# Side-chain changes in a minibinder against a Rhizobiaceae copper(I)-binding protein

Target, the copper(I)-binding protein: MHRLFAIFLLLLPLPALAHDFKAGDLVIDHPKIVETPPGAKVAAGYLTVVNSGSVDDRLVAIESTAVPRVEMHASKIVDGVASMKQMTDGFAVPAGKTVGLGEDGTHAMFMDLDRQLKAGEKIDAVLVFEKAGRVNVVFNVEKRSAKKNESHEQH

Starting minibinder, 90 residues: MKDDEEFLKVLEEAINLVEKGEFEKLRNYLLEVFKKKPNLVKFYEEYEDIIDAILFKQDLYTKKELKLLLSYLYKEVKKSYEEKKKKKNQ

Folding the sequences together gives this model.
């Protein structure tokens, strides 16, 4: 069927839409960094992990030669008090679950930047999992979405 | 849009505090705003990277750089507010 061949050809350009990386039973989906203001010293990064396996895992570090230091943080407002805590014990990835670094105020913090990060850039990194080991990933630097602002409807 | 207008006023005062070199007052002001005005917490969540930098990483920035962060945040919130306003007026 010539149409199956045409569908296959359309799938070839989709690598730009499939920002996922695999390590055993883990799929790391859409690692991204929000583009920074001029002169920024930090950037926030986000990703999703799908653990389809039967073994609990934990993201214990994010490393990059492009950025001097990457930490994982949780920013929370509890009883009206804002706080930020480094996740020194890492980010839990339970068996059979999909979890997001970006949920509940969690995020990667790319620190000590020596330049602005602009949308369209790619930042090579290594995710270090306690069980799955080291996984090479690429964070795509993306524009801050205007649609986020529209989700805050006031009327 | 009501919350947008309110948060823009908060950012105007934050910029004024940076201009005066009142960095501890800036931190305390923003902390108090989010404590007393839960309706504005959505802006913290949306601009987490910038607001965390202002609240918890001030030591990385000069006065000029903090002003740039706040001015950028103001422009982004204002842009979003104006787009919402255009849709309502169509």
């Amino acid at each position: 069927m010539h149409r199956l061949f045409a569908i296959f050809l359309l799938l070839l350009p989709l690598p730009a839409l499939a920002h996922d990386f695999k390590a055993g039973d883990l799929v790391i989906d859409h690692p991204k960094i929000v583009e920074t203001p001029p002169g920024a010293k930090v950037a926030a990064g986000y990703l999703t992990v799908v653990n389809s396996g039967s073994v609990d895992d934990r993201l214990v570090a994010i490393e990059s030669t492009a950025v001097p230091r990457v930490e994982m943080h949780a920013s929370k407002i509890v009883d009206g008090v804002a706080s930020m805590k480094q996740m020194t014990d890492g980010f839990a990835v339970p068996a059979g679950k999909t979890v997001g670094l970006g949920e509940d105020g969690t995020h990667a913090m790319f620190m000590d930047l020596d330049r602005q990060l602009k949308a369209g850039e790619k930042i090579d990194a290594v995710l270090v999992f306690e069980k799955a080991g080291r996984v090479n990933v690429v964070f795509n630097v993306e524009k801050r979405s205007a649609k986020k602002n529209e989700s805050h409807e006031q009327h | 849009m009501k919350d947008d207008e309110e948060f823009l006023k908060v950012l105007e005062e934050a910029i004024n505090l940076v201009e005066k070199g009142e960095f501890e007052k800036l931190r305390n002001y923003l902390l108090e705003v989010f404590k007393k005005k839960p309706n504005l917490v959505k802006f913290y969540e949306e601009y987490e990277d910038i607001i965390d930098a202002i609240l918890f990483k001030q030591d990385l920035y000069t006065k000029k750089e903090l002003k740039l962060l706040l001015s950028y945040l103001y422009k982004e919130v204002k842009k979003s507010y104006e787009e919402k306003k255009k849709k309502k007026n169509q």

The site on the target comprised a loop from E35 to K41, strand residues including V42 to A44, S75 to I77, A82 to M84, H107, M109 and M111, and a basic patch at R144 and K147. The binder approached it mainly with helices 3 to 5.

Nothing was measured in a laboratory: all structures were predicted, and each effect was judged from the computed interface. Every design was compared with the parent, the best sequence up to that point.

## D3E, F56M and Y61W

The predicted effect of D3E, F56M and Y61W was negative. Binder F56, in helix 4, had covered target A82, S83 and M84, whereas methionine reached M84 and M111. Tryptophan at loop position 61 lost the tyrosine's hydrogen bond to the target K41 backbone, and the pose shifted. Either loss could have mattered, while binder position 3 had no lasting contact.

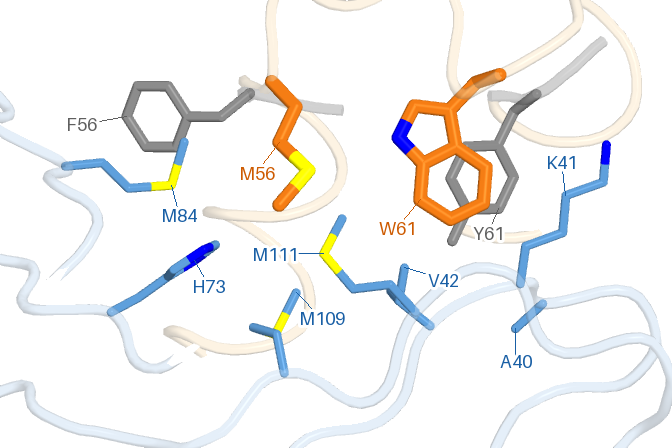
F56M and Y61W near target A40, K41, V42, M84 and M111, with old side chains gray, new ones orange and target residues blue. The close-ups each come from a single predicted structure, whose polar contacts are dashed; the text counts only contacts that most of the models share.

## E46W and F56V

With E46W and F56V, the modelled interaction got weaker. Binder position 46, in helix 3, only grazed the target with either side chain. The small valine at 56 kept target M84 but gave up A82 and S83, which suggested that this strand suited a broad ring.

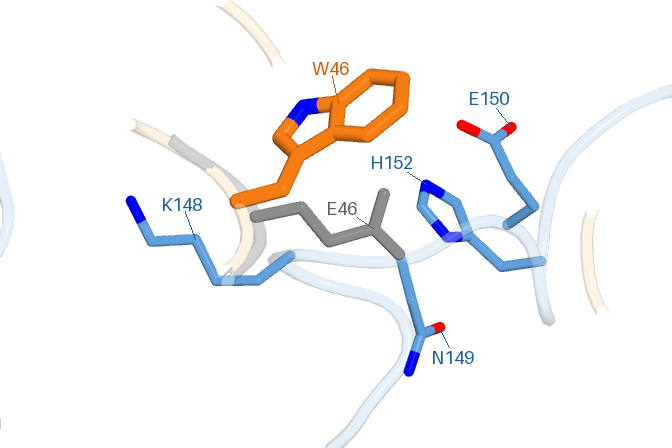
E46W beside target K148, N149, E150 and H152.

## D4K and Y72I

Predicted affinity was lower after D4K and Y72I. The lysine, in binder helix 1, formed a new salt bridge with target E153. In helix 5, isoleucine kept the tyrosine's contact with target P37 and added P38. These contacts did not explain the loss.

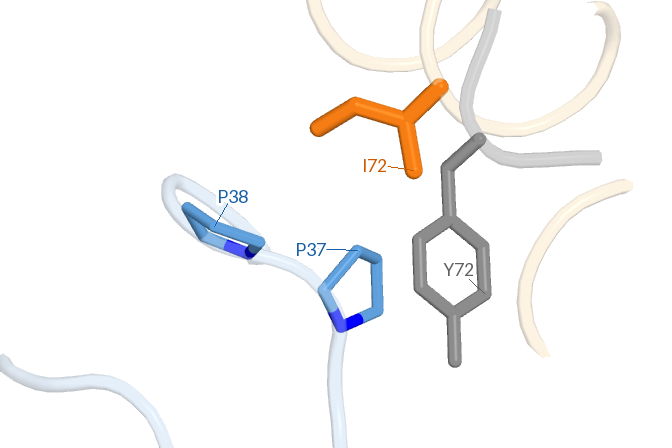
Y72I beside target P37 and P38.

## M1N and Y47F

M1N and Y47F left predicted affinity about the same, and the parent was kept. The binder's first residue had no stable contact. At loop position 47, phenylalanine lay against target R144 as tyrosine had, so the hydroxyl appeared dispensable.

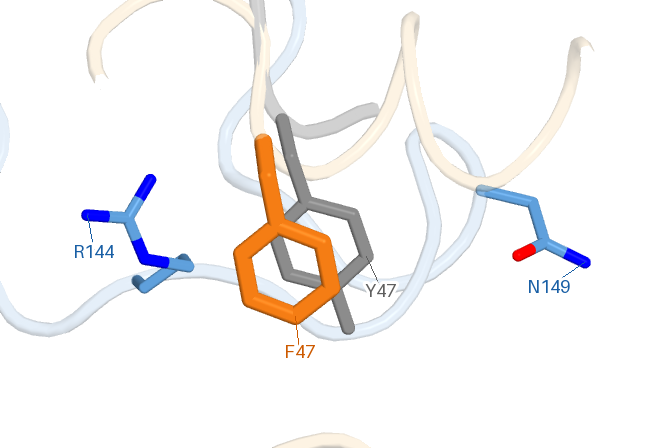
Y47F beside target R144 and N149.

## K42E and E46D

The pair K42E and E46D was computed to be neutral and was not retained. Both lay in binder helix 3, where position 42 made no regular contact and either acid at 46 merely brushed the target near R144.

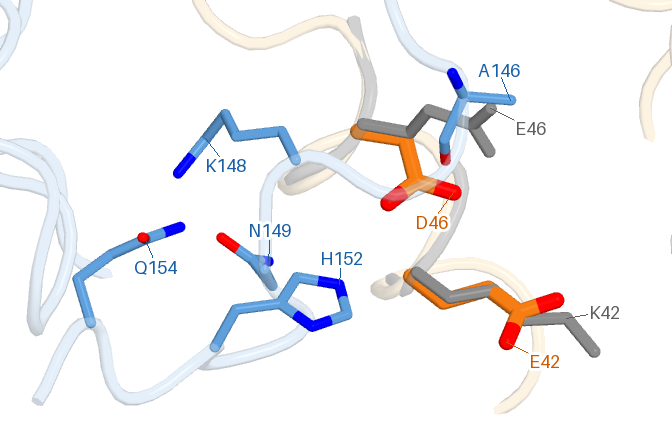
E46D and K42E with target A146, K148, N149, H152 and Q154.

## D52Y, F56Q and Y72V

A predicted loss followed D52Y, F56Q and Y72V. In binder helix 4, tyrosine traded the D52 hydrogen bond to target S75 for wider packing that included V42, M109 and M111, and the pose moved. Valine at 72 still met target P37, but the polar glutamine at 56 made no lasting contact. Removal of the F56 ring was again a plausible cause, though it was not isolated.

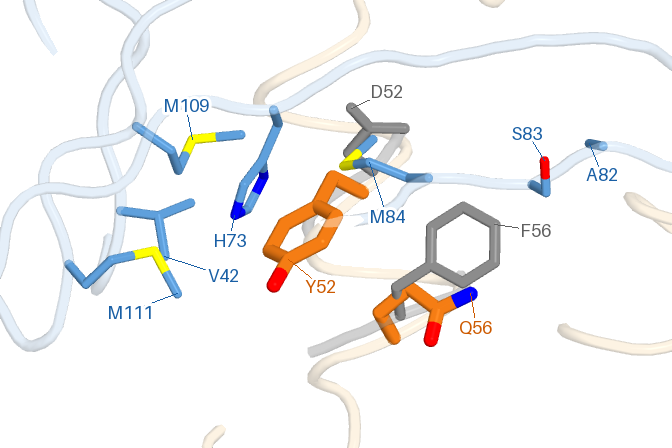
D52Y and F56Q near target V42, H73, A82, S83, M84, M109 and M111.

## Y44F, E48M and K79E

The combination Y44F, E48M and K79E was computed to be favorable and became the parent. In helix 3, binder Y44 had touched target A82, whereas phenylalanine lay along S75, K76 and I77. Methionine at 48, in helix 4, exchanged hydrogen bonds with target Y46 and H107 for packing against S75 and H107. In helix 5, E79 formed a salt bridge with target K147, where lysine had made no contact. Nonpolar packing and charge pairing may both have contributed.

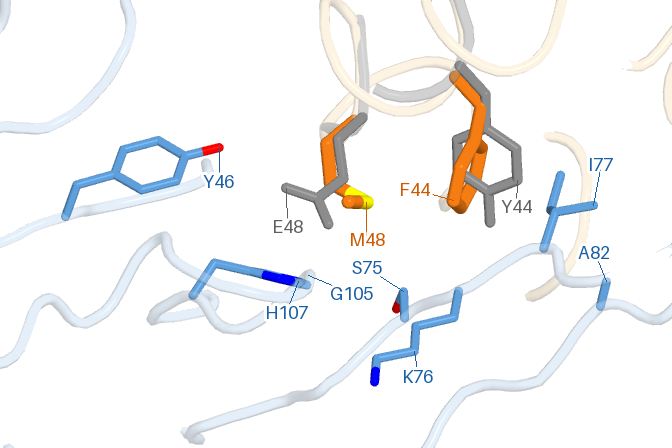
E48M and Y44F among target Y46, S75, K76, I77, A82 and H107.

## D52I and K57F

The modelled interaction got stronger with D52I and K57F, and both were carried forward. Isoleucine replaced the aspartate's hydrogen bond to target S75 with packing on S75 and M109. Also in helix 4, binder K57 had reached only target M111, while phenylalanine engaged V42, M84 and M111. This methionine-rich surface probably suited hydrophobic side chains better than charges, which are costly to bury.

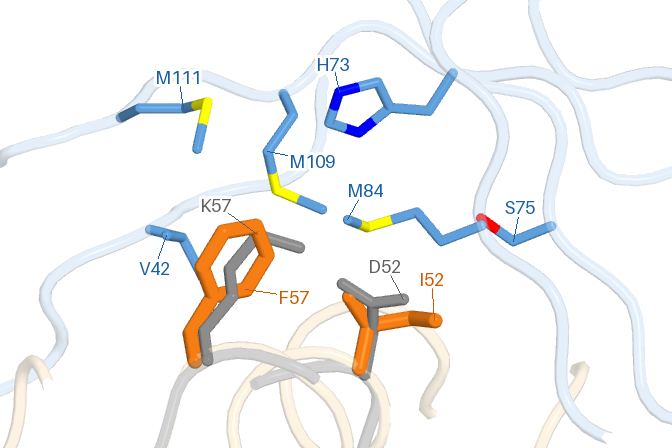
K57F and D52I against target V42, S75, M84, M109 and M111.

## F34I and Y47H

F34I and Y47H had a negative predicted effect. In binder helix 2, isoleucine kept the phenylalanine's contact with target I77 and added G80, but neighboring binder K35 left D79 and G80. Histidine at 47 no longer rested on target R144. Either disturbance could have been responsible.

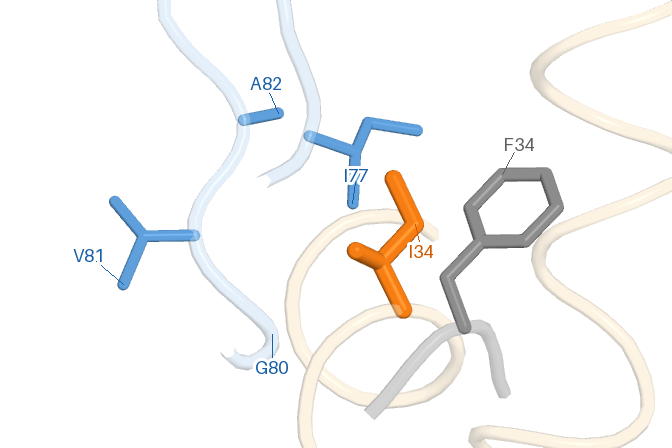
F34I near target I77, G80, V81 and A82.

## F34Y and S80D

Predicted affinity was much lower with F34Y and S80D. Tyrosine still met target I77, and the aspartate in helix 5 only skimmed A146 and K147, which serine had not reached. However, binder F44 lost target S75 and K76. The added hydroxyl may have unsettled nearby packing, although its role could not be separated from that of S80D.

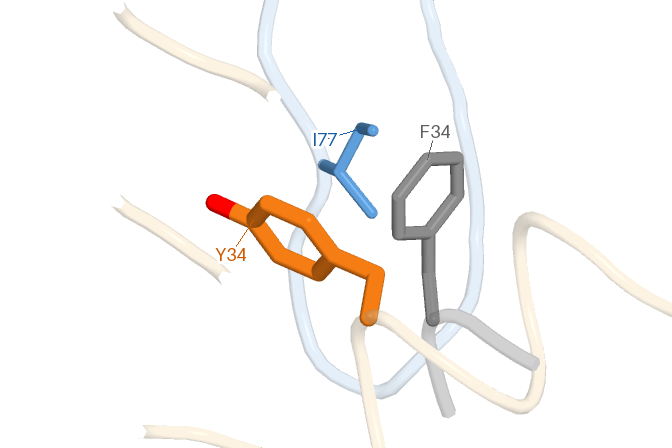
F34Y beside target I77.

## L60Q and E83L

L60Q and E83L gave a predicted gain, and this design became the parent. In helix 4, leucine had packed against target K41, whereas glutamine only brushed K41 and D112. Binder position 83, in helix 5, had no steady contact before or after. The changed residues thus offered no direct explanation, but binder I50, Y72 and E76 all gained packing against target R144.

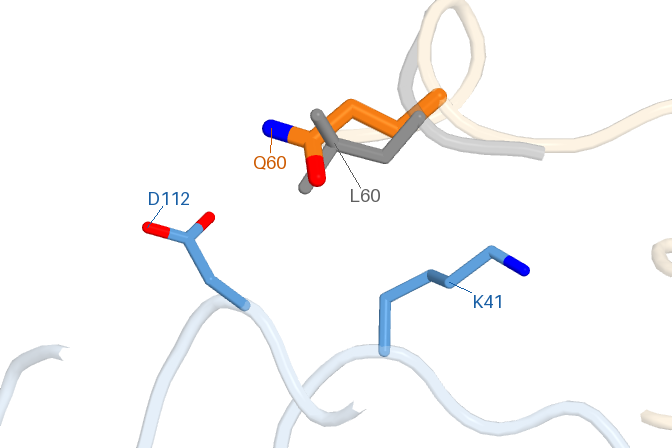
L60Q beside target K41 and D112.

## L69F and Y72I

The helix 5 changes L69F and Y72I were computed to be unfavorable. Phenylalanine met target P37 and A40 just as leucine had. Binder Y72 had by now spanned target P37, P38 and R144, and isoleucine kept only P37. Salt bridges from binder E65 to target K41 and from binder E76 to target K147 also disappeared, so helix 5 may have been less well seated.

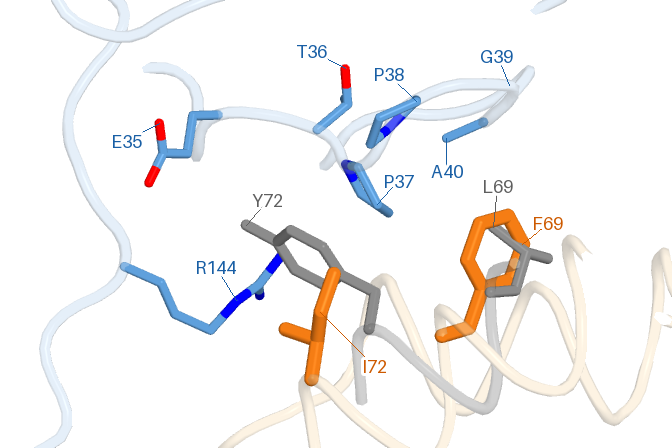
L69F and Y72I near target P37, P38, A40 and R144.

## Y47Q and I52Y

With Y47Q and I52Y, the modelled interaction got much weaker. Glutamine stayed against target R144 and added a hydrogen bond to it. Tyrosine at 52 left target M109 for S75, I77 and H107, while binder F44 lost its contacts with S75, K76 and I77. The bulky ring may have displaced F44, though losing the ring at 47 could also have counted.

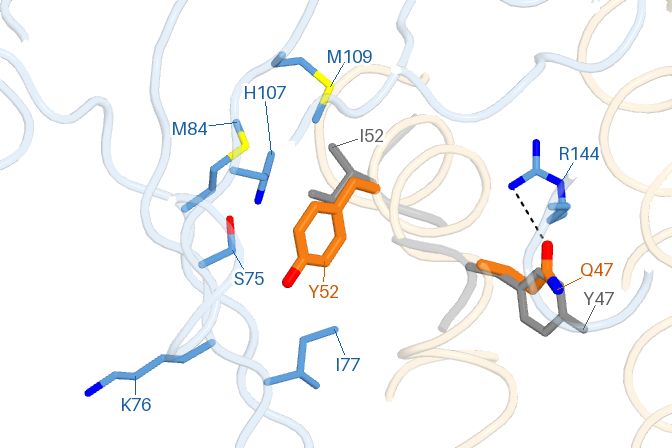
I52Y and Y47Q with target S75, K76, I77, H107, M109 and R144.

## I50V, Y61R and L83E

A large predicted loss came with I50V, Y61R and L83E. The shorter valine in helix 4 lost target P37 and scarcely reached R144. Arginine at 61 gave up the tyrosine's packing on target A40 and K41 and its backbone hydrogen bond, and its charge was probably unsuited to a neighboring lysine. Binder position 83 remained out of contact, but binder Y72 and E76 came away from target R144.

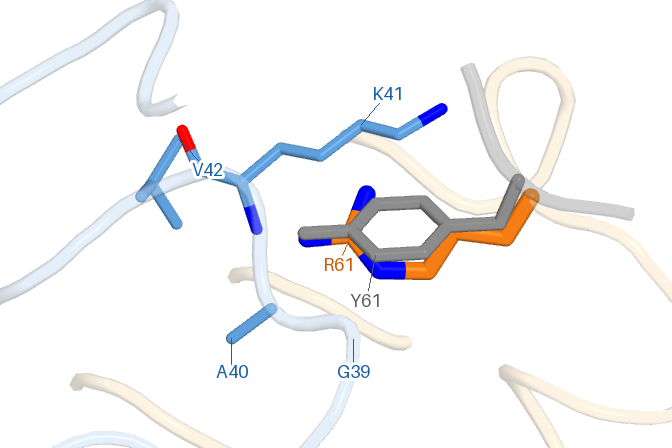
Y61R near target G39, A40, K41 and V42.

## F34I and D49V

The predicted effect of F34I and D49V was strongly negative. Binder D49, in helix 4, had lain against target A43 and A44 and formed a salt bridge with R144. Valine touched A44 and H107 but could not pair with the arginine, and the pose shifted. The missing charge was a likely cause, although F34I again coincided with binder K35 leaving target D79 and G80.

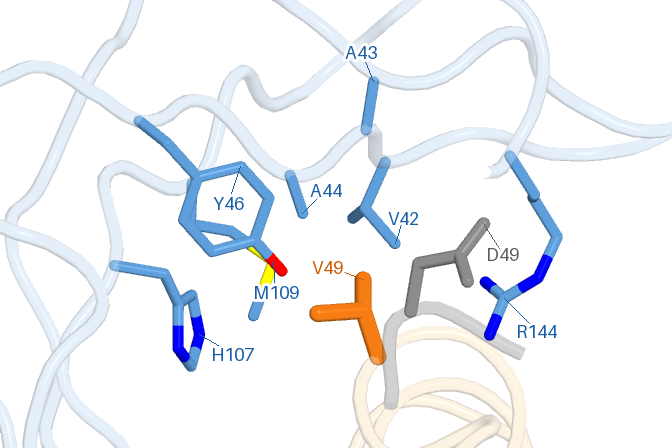
D49V among target A43, A44, Y46, H107 and R144.

## I52V and E79D

Predicted affinity was essentially unchanged by I52V and E79D, so the parent stood. Valine touched target M84 in place of M109, suggesting that either compact hydrophobic residue fitted. Binder E79 was only marginally in contact with target K147 in this parent, and the shorter aspartate lost that contact.

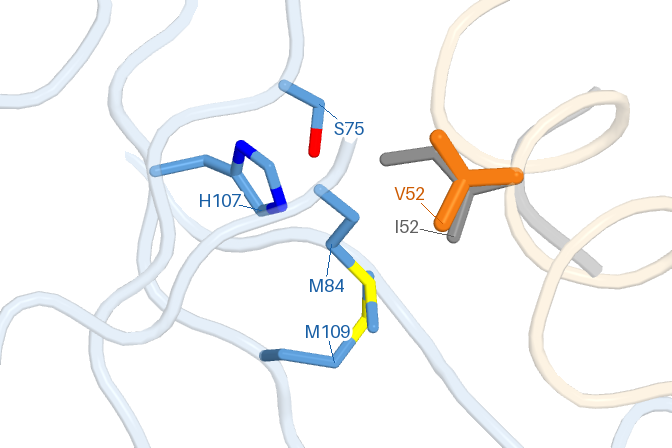
I52V near target S75, M84, H107 and M109.

## Y61F and E79D

Y61F with E79D was computed to be highly unfavorable. Phenylalanine preserved the packing on target A40 and K41 but lacked the hydroxyl that bonded to the K41 backbone. Binder I50 and Y72 also lost target R144, and D79 again had no contact. Because E79D had been tolerated alongside I52V, the missing hydrogen bond was the likelier cause.

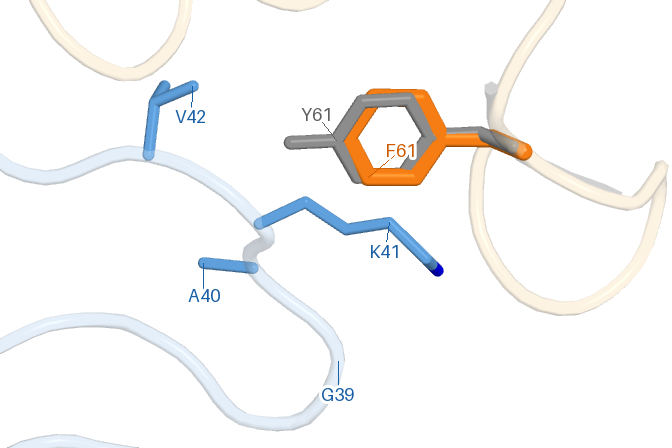
Y61F beside target G39, A40, K41 and V42.

## The best design and what the target favors

The best design carried Y44F, E48M, D52I, K57F, L60Q, K79E and E83L. Its predicted interaction was far stronger than that of the starting design, and its interface was modelled with confidence.

Final sequence: MKDDEEFLKVLEEAINLVEKGEFEKLRNYLLEVFKKKPNLVKFFEEYMDIIIAILFFQDQYTKKELKLLLSYLYKEVKESYELKKKKKNQ

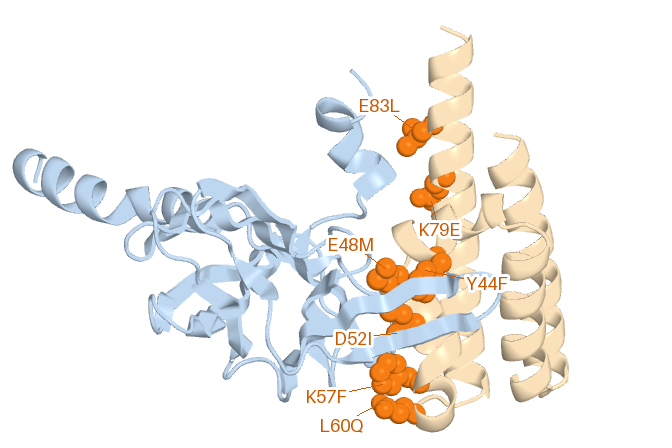
The whole final complex, with the target pale blue, the binder pale orange and side chains that differ from the start as orange spheres.

Most changes came in groups, so preferences at single positions remained inferences. On the target's strands, the predictions favored a hydrophobic binder face: F34 and F44 against target I77, M48 against H107, isoleucine or valine at 52 near M109 and M84, F56 over A82 to M84, and F57 against V42, M84 and M111.

Along the target's loop, they favored binder I50, L69 and Y72 around P37, and above all a tyrosine at 61 bonded to the K41 backbone. The target's basic residues were matched by acids, with binder D49 at R144, E65 at K41 and E76 at K147. Tyrosine or phenylalanine at 47 also suited target R144.

The predictions argued against tyrosine at binder position 52, against replacing F34, F56, Y61 or Y72, and against removing the charge of D49. New contacts at a changed residue were not enough, since several such designs lost packing elsewhere and had lower predicted affinity.